Student: How does a nanobody grip a surface that mixes acidic side chains, greasy patches and exposed backbone? The target is YceD, the large ribosomal RNA subunit accumulation protein from Tolumonas.

Target sequence: MQKVKLPIKIDPVRCAAKRLDYQGIVEAKHMPRLAESSKRIVGDIEATLSLFTDAQGLVVLQGTAEVTLIVECQRCSGEFEYHCKAAFSYTPLLKNTIEDELPESYELVELDENGEFDLNELLEDELILSMPIVAMHPEDECPMAGAQMTWGEINPADERPNPFAVLTSLKRK

Starting nanobody: QVQLQESGGGLVQAGGSLRLSCAASGNRSLLRYMGWYRQAPGKEREFVAAIRKGGEIEYADSVKGRFTISRDNAKNTVYLQMNSLKPEDTAVYYCASLGGYYWGQGTQVTVSS

Backbone model:
């Protein structure tokens, strides 16, 4: 069965009024910042999204995202699969939103001039936030477990993709 | 979007202490994960410390036990207390959000022998 591709732009107020639910994918090509934060993305991002109005009358966008990444272990330099999972709850920033009164569990999403947000960007932010800063194999799966970590010398002849490559093209805006 | 402003850098003797501050403003969901990176001359930028809105903290091995990161969520400010400084800690220190996607302009820390 072919999985359903999720919409790129969503009007959360209208969708919440209809109590819409989404389950589907976002293609990895729409996740450039996530791709640069890893060695590569395996397959597509799988996501769920529910839009509704909560008991306080707030519009809520609640969901999950999952993806498998290939990352480099900082201890042994070997590549391994990291199963990245995020769960999130957002409310759109509306003209009548009082941020100090929002539940602490809700994050804010800003809307464009059409009252919409970009789902790809939201999911990408959540996945990046769920990644470890220092990626390592689980302790019992790393061939270098227990070895002292040494900070390697950076050799100009060995300079090939900066291990912090996410920082070169994504700093803008 | 996000604006990050570092302060507190300077010149200090080995064994001394400094406290860096990063004042942040902008989209609060992008400020849930903040931290510090540093870059010494001729080296690649490296992770130092990070703290999530909920208080979860990570440190680089090279600074554990000497550096302490904290945050004041009401002021959107992150602090890096640096103790027992060594000459190898000399670098430009950058405040960052979203795992290093947004960066401040950096503040110089120089540790003399």
């Amino acid at each position: 069965m072919q999985k359903v591709k999720l919409p790129i732009k969503i009007d959360p107020v209208r969708c919440a009024a209809k109590r819409l639910d989404y389950q589907g994918i976002v293609e990895a090509k729409h996740m450039p910042r996530l791709a640069e934060s890893s060695k590569r993305i395996v397959g597509d991002i799988e996501a769920t999204l529910s839009l509704f109005t909560d008991a306080q009358g707030l519009v809520v966008l609640q969901g999950t995202a999952e993806v498998t990444l290939i990352v480099e272990c900082q201890r042994c330099s070997g590549e391994f699969e990291y199963h990245c999972k995020a769960a999130f709850s957002y409310t759109p920033l509306l003209k009548n939103t009082i941020e100090d009164e929002l539940p602490e569990s809700y994050e804010l999403v800003e809307l464009d001039e059409n009252g919409e947000f970009d789902l790809n960007e939201l999911l990408e932010d959540e996945l990046i936030l769920s990644m470890p800063i220092v990626a390592m194999h689980p302790e019992d799966e790393c061939p270098m477990a227990g070895a002292q970590m040494t900070w390697g010398e950076i050799n100009p002849a060995d300079e090939r993709p900066n291990p912090f490559a996410v920082l070169t093209s994504l700093k803008r805006k | 979007q996000v604006q990050l402003q570092e302060s507190g850098g300077g010149l200090v003797q080995a064994g001394g202490s400094l406290r860096l501050s990063c004042a942040a403003s902008g989209n609060r969901s992008l400020l849930r994960y903040m931290g510090w990176y540093r870059q010494a001359p001729g080296k690649e930028r490296e992770f130092v410390a990070a703290i999530r809105k909920g208080g979860e903290i990570e440190y680089a091995d090279s600074v554990k036990g000497r550096f302490t990161i904290s945050r004041d969520n009401a002021k959107n400010t992150v602090y890096l207390q640096m103790n027992s400084l060594k000459p190898e800690d000399t670098a430009v220190y950058y405040c960052a959000s979203l795992g290093g996607y947004y960066w401040g302009q950096g503040t110089q820390v120089t540790v003399s022998s």

Tutor: It has to cover the greasy parts while giving buried polar groups a partner. All structures and binding changes here are computed, not measured. Numbering runs sequentially along each chain, not by an antibody scheme.

Student: In the first trial, does the binder attach better after R52V/L98H?

Tutor: No, it is predicted to attach far less well. R52 in CDR2 hydrogen-bonds to the backbone of target L129, and L98 in CDR3 rests against that leucine. Valine cannot make that bond and histidine is more polar, so either substitution could be responsible.

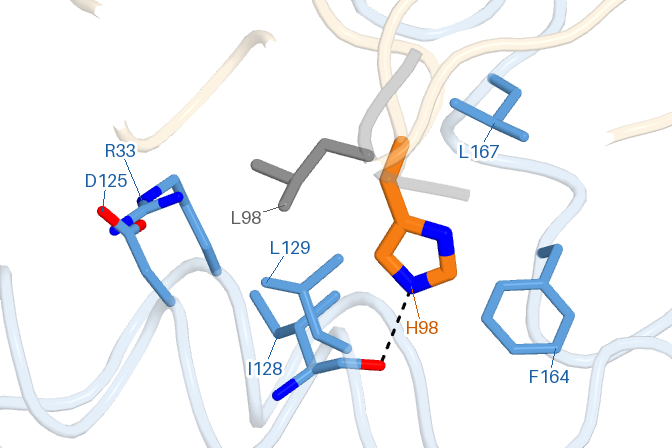
L98H near target I128, L129 and F164, with the old side chain gray, the new one orange and target residues blue. Throughout, dashed lines are the polar contacts of just the one model drawn; the text goes by what most predictions agree on, which may be fewer bonds.

Student: Is binding enhanced by E58N?

Tutor: No, predicted binding is diminished. E58 in CDR2 lies against target I133. The variant has no reliable pose, and that contact alone doesn't explain the loss.

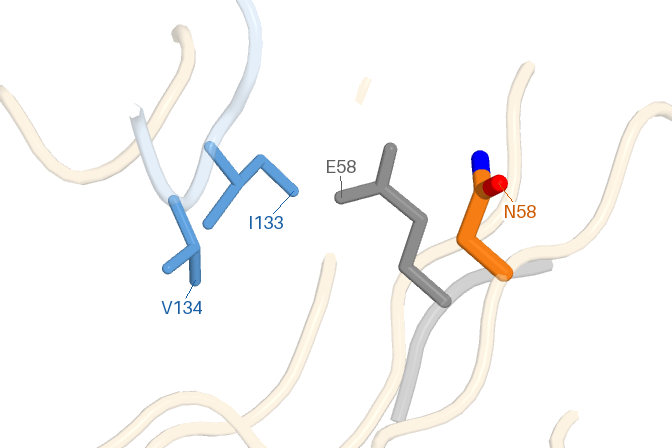
E58N beside target I133 and V134.

Student: How would L98Q change the interaction?

Tutor: It would weaken it, the model predicts. An amide replaces the hydrocarbon touching target L129, and probably suits that greasy neighbor poorly.

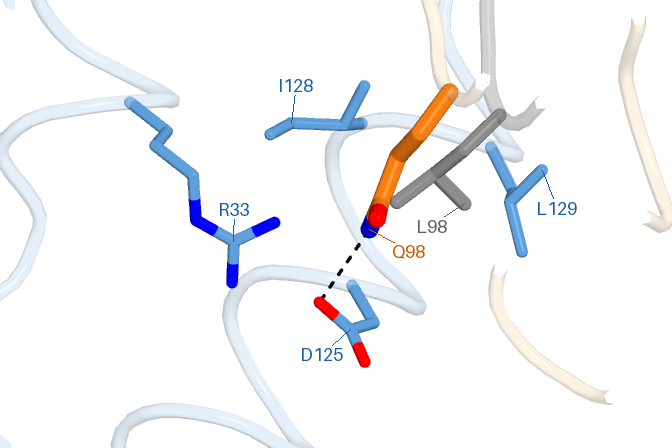
L98Q near target D125, I128 and L129.

Student: Does the binder attach better with Y102G?

Tutor: No, less well in the prediction. Y102 only grazes target K173, so contacts explain little. Glycine may loosen CDR3.

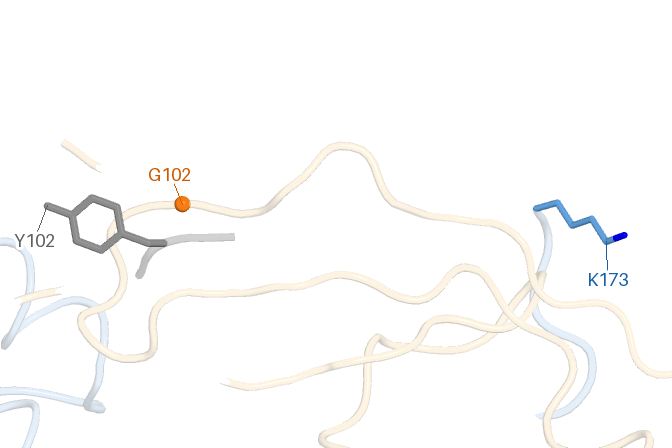
Y102G near target K173.

Student: Does G54D/G99N enhance binding?

Tutor: No, computed binding falls. Neither glycine, in CDR2 or CDR3, has a steady target contact, and the variant's placement is uncertain, so the cause is unclear.

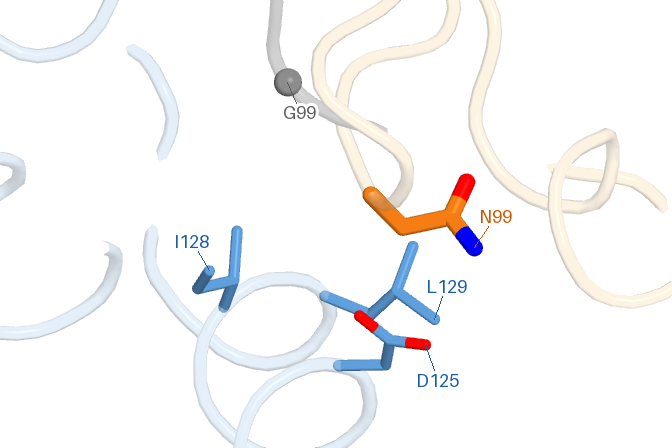
G99N laid onto the earlier pose, near target D125, I128 and L129.

Student: What would N27Q/L98Y do?

Tutor: It is expected to weaken the interaction. N27 in CDR1 just brushes target L108 and E110. Tyrosine may fit beside target L129 less well than leucine, but its effect isn't isolated.

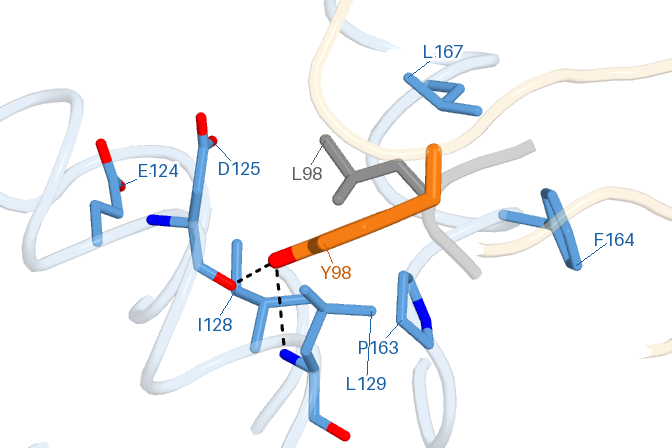
L98Y near target D125, I128, L129 and F164.

Student: Is attachment better after R28F/L98F?

Tutor: No, the prediction is far worse. R28 in CDR1 hydrogen-bonds to the backbone of target Y106 and leans on L108. Phenylalanine cannot supply that bond, and at 98 it is bulkier than leucine. Either could matter.

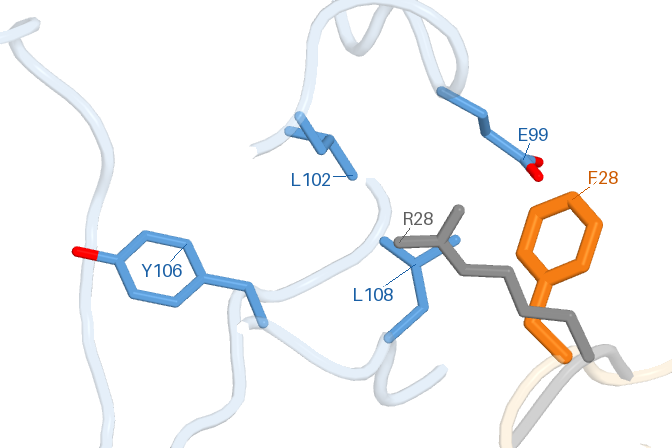
R28F laid onto the earlier pose, near target L102, Y106 and L108.

Student: Is binding enhanced by R52K/G54E?

Tutor: Yes, predicted binding is enhanced, and this becomes the best design so far. K52 keeps the bond to target L129's backbone, adds one to M131's, and lies along L129 and I133. The pose shifts: binder Q1 bonds to target E110 and binder N27 to L108's backbone, while binder F47 leaves target I133. E54 has no steady contact, so lysine seems the likelier cause, though the two aren't separated.

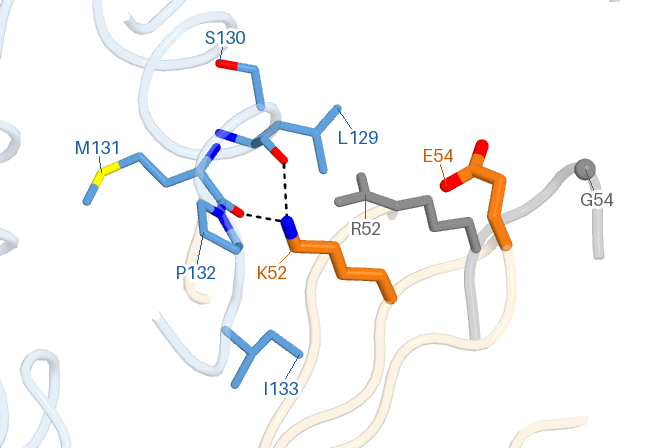
R52K/G54E with target L129, M131, P132 and I133.

Student: With that pair carried forward, how would R28Y/K52I change things?

Tutor: It would greatly weaken the modelled interaction. R28 now bonds to the backbone of target P103 and Y106, and K52 to that of L129 and M131. Both long, positively charged donors go at once, plausibly leaving backbone carbonyls without partners.

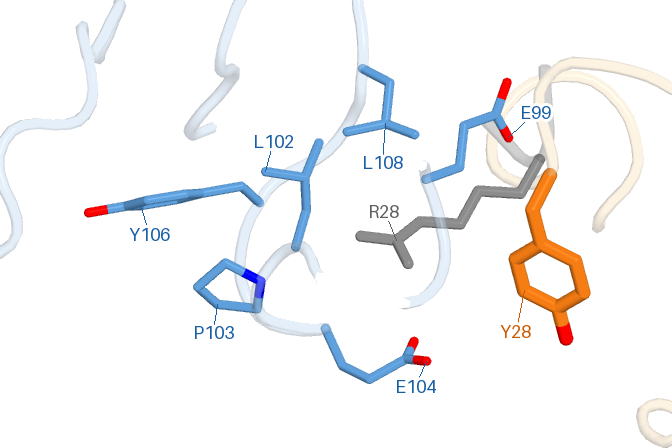
R28Y laid onto the earlier pose, near target P103, Y106 and L108.

Student: Does the binder attach better with R32Y/Y102W?

Tutor: No, far less well, by the prediction. R32 in CDR1 forms salt bridges with target E107 and E126 and a hydrogen bond with Y90, whereas Y102 merely skims target R172. Losing the positive charge is the likelier cause, though unproven.

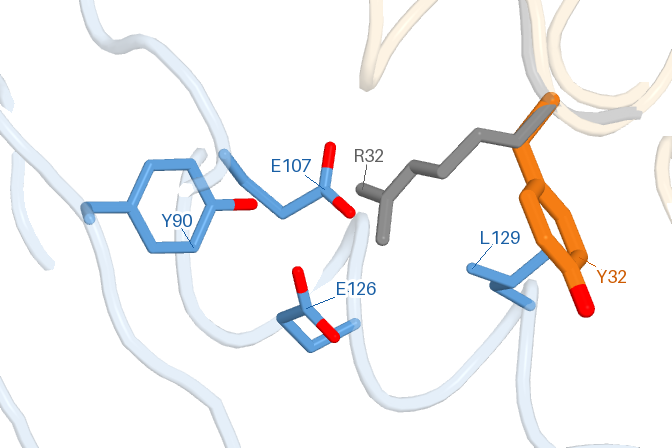
R32Y laid onto the earlier pose, near target Y90, E107 and E126.

Student: Does E58N enhance binding in the current design?

Tutor: No, predicted binding is essentially unaltered, and it isn't kept. Asparagine touches target I133 and V134 just as glutamate does. The same substitution hurts the starting design, so its effect seems to depend on the surroundings.

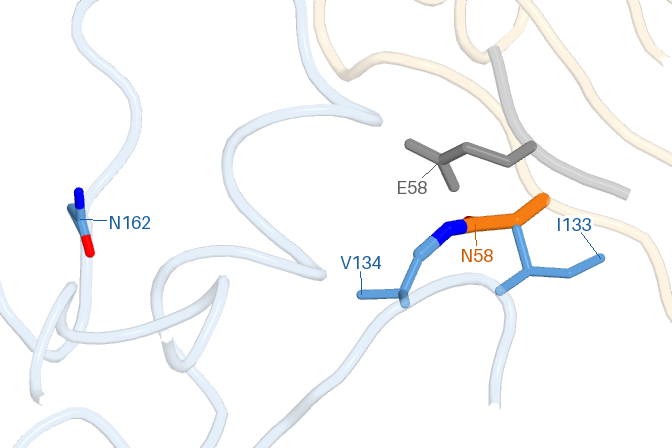
E58N with target I133, V134 and N162.

Student: How would Y33H/I57V affect the interaction?

Tutor: It is predicted to weaken it sharply. Y33 in CDR1 nestles among target I128, L129, I133 and F164, while I57 in CDR2 hardly reaches I133. A smaller, more polar ring may cover that hydrophobic patch poorly, although valine could contribute.

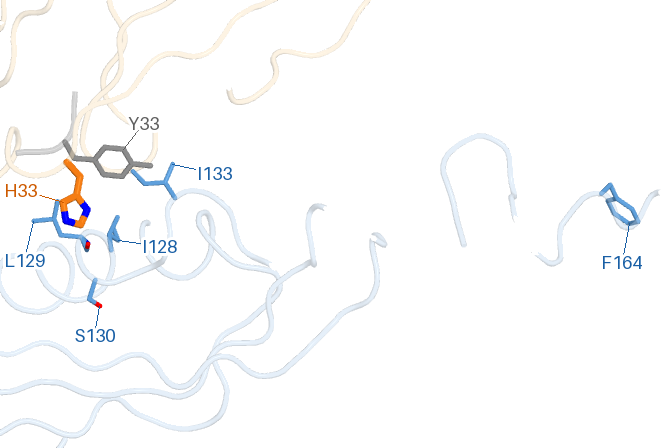
Y33H among target I128, L129, I133 and F164.

Student: Is attachment better after S29G/L30D?

Tutor: No, computed attachment is much poorer. S29 in CDR1 hydrogen-bonds to target E107 and the backbone of L108, and L30 is at the fringe of target D125. Glycine removes the serine side chain, and aspartate may be repelled by the nearby acid.

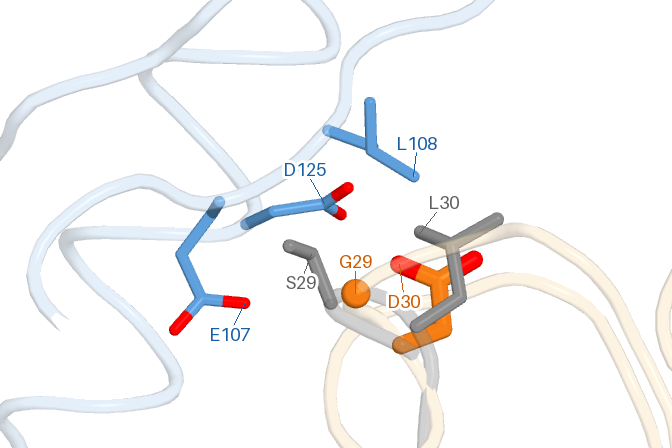
S29G/L30D near target E107, L108 and D125.

Student: Is binding enhanced by S29M/I51M?

Tutor: No, it is about the same in the model, and neither is kept. M29 trades serine's hydrogen bonds for contact with target D125 and L129, while position 51 in CDR2 still only grazes I133. The pose shifts, and binder Q1 and N27 lose their bonds. Meanwhile binder R28 pairs with target E99, binder F47 meets target I133, and binder L98 meets target L129. The changes apparently balance.

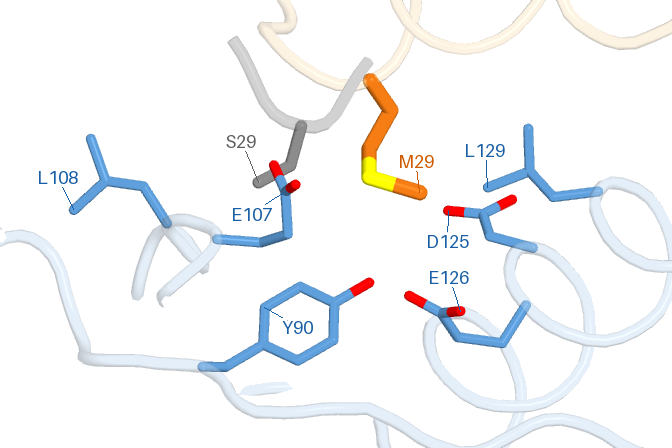
S29M near target E107, L108, D125 and L129.

Student: What would S29G do alone?

Tutor: It would weaken the predicted interaction greatly, so L30D isn't needed for a large loss. Serine's bonds seem replaceable, given the methionine variant. Glycine perhaps offers nothing in exchange and makes the loop too flexible.

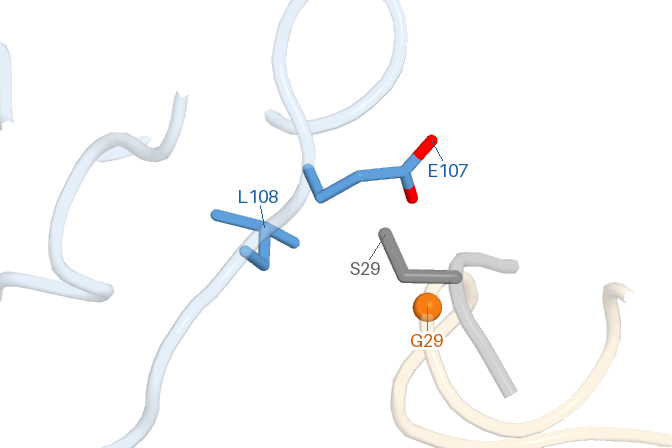
S29G beside target E107 and L108.

Student: Does the binder attach better after G99L?

Tutor: Yes, it is predicted to attach far better, making this the best design so far. Where glycine has no steady contact, leucine settles against target D125, I128 and L129. Binder L98 also gains contact with target F164, and binder N27 a hydrogen bond to target E110. Leucine probably fills a hydrophobic gap, which the polar asparagine tried earlier would suit less well.

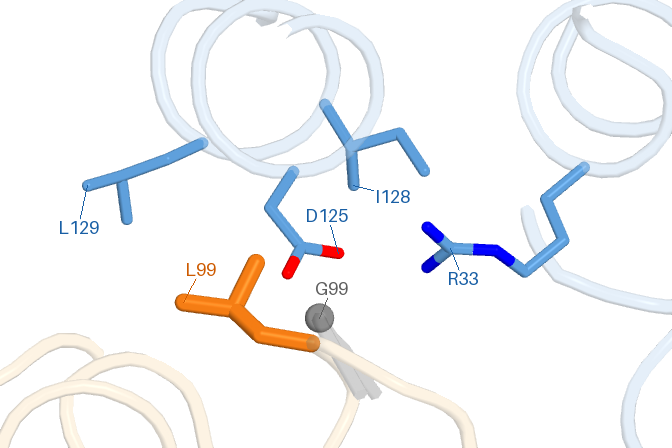
G99L near target R33, D125, I128 and L129.

Student: Which design is best overall?

Tutor: The one carrying R52K/G54E/G99L, predicted to bind far better than the start, with a confidently modelled interface.

Final nanobody: QVQLQESGGGLVQAGGSLRLSCAASGNRSLLRYMGWYRQAPGKEREFVAAIKKEGEIEYADSVKGRFTISRDNAKNTVYLQMNSLKPEDTAVYYCASLLGYYWGQGTQVTVSS

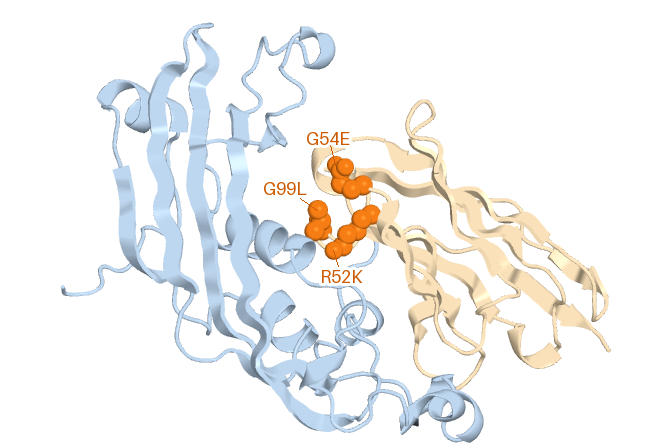
The final complex, with the target pale blue, the binder pale orange and side chains that differ from the start as orange spheres.

Student: So what does this target want from a binder?

Tutor: The predictions favor hydrophobic cover for target I128, L129, I133 and F164, supplied by binder Y33 and leucines at 98 and 99. Around that patch they favor positively charged donors: binder R32 for target E107 and E126, and binder R28 and K52 for exposed backbone. Binder position 29 seems to need a side chain, with serine giving hydrogen bonds.

They disfavor glycine at binder positions 29 and 102, and glutamine at 98. Less certainly, since these come in pairs, they argue against rings at 98, histidine at 33, and uncharged replacements at 28, 32 or 52.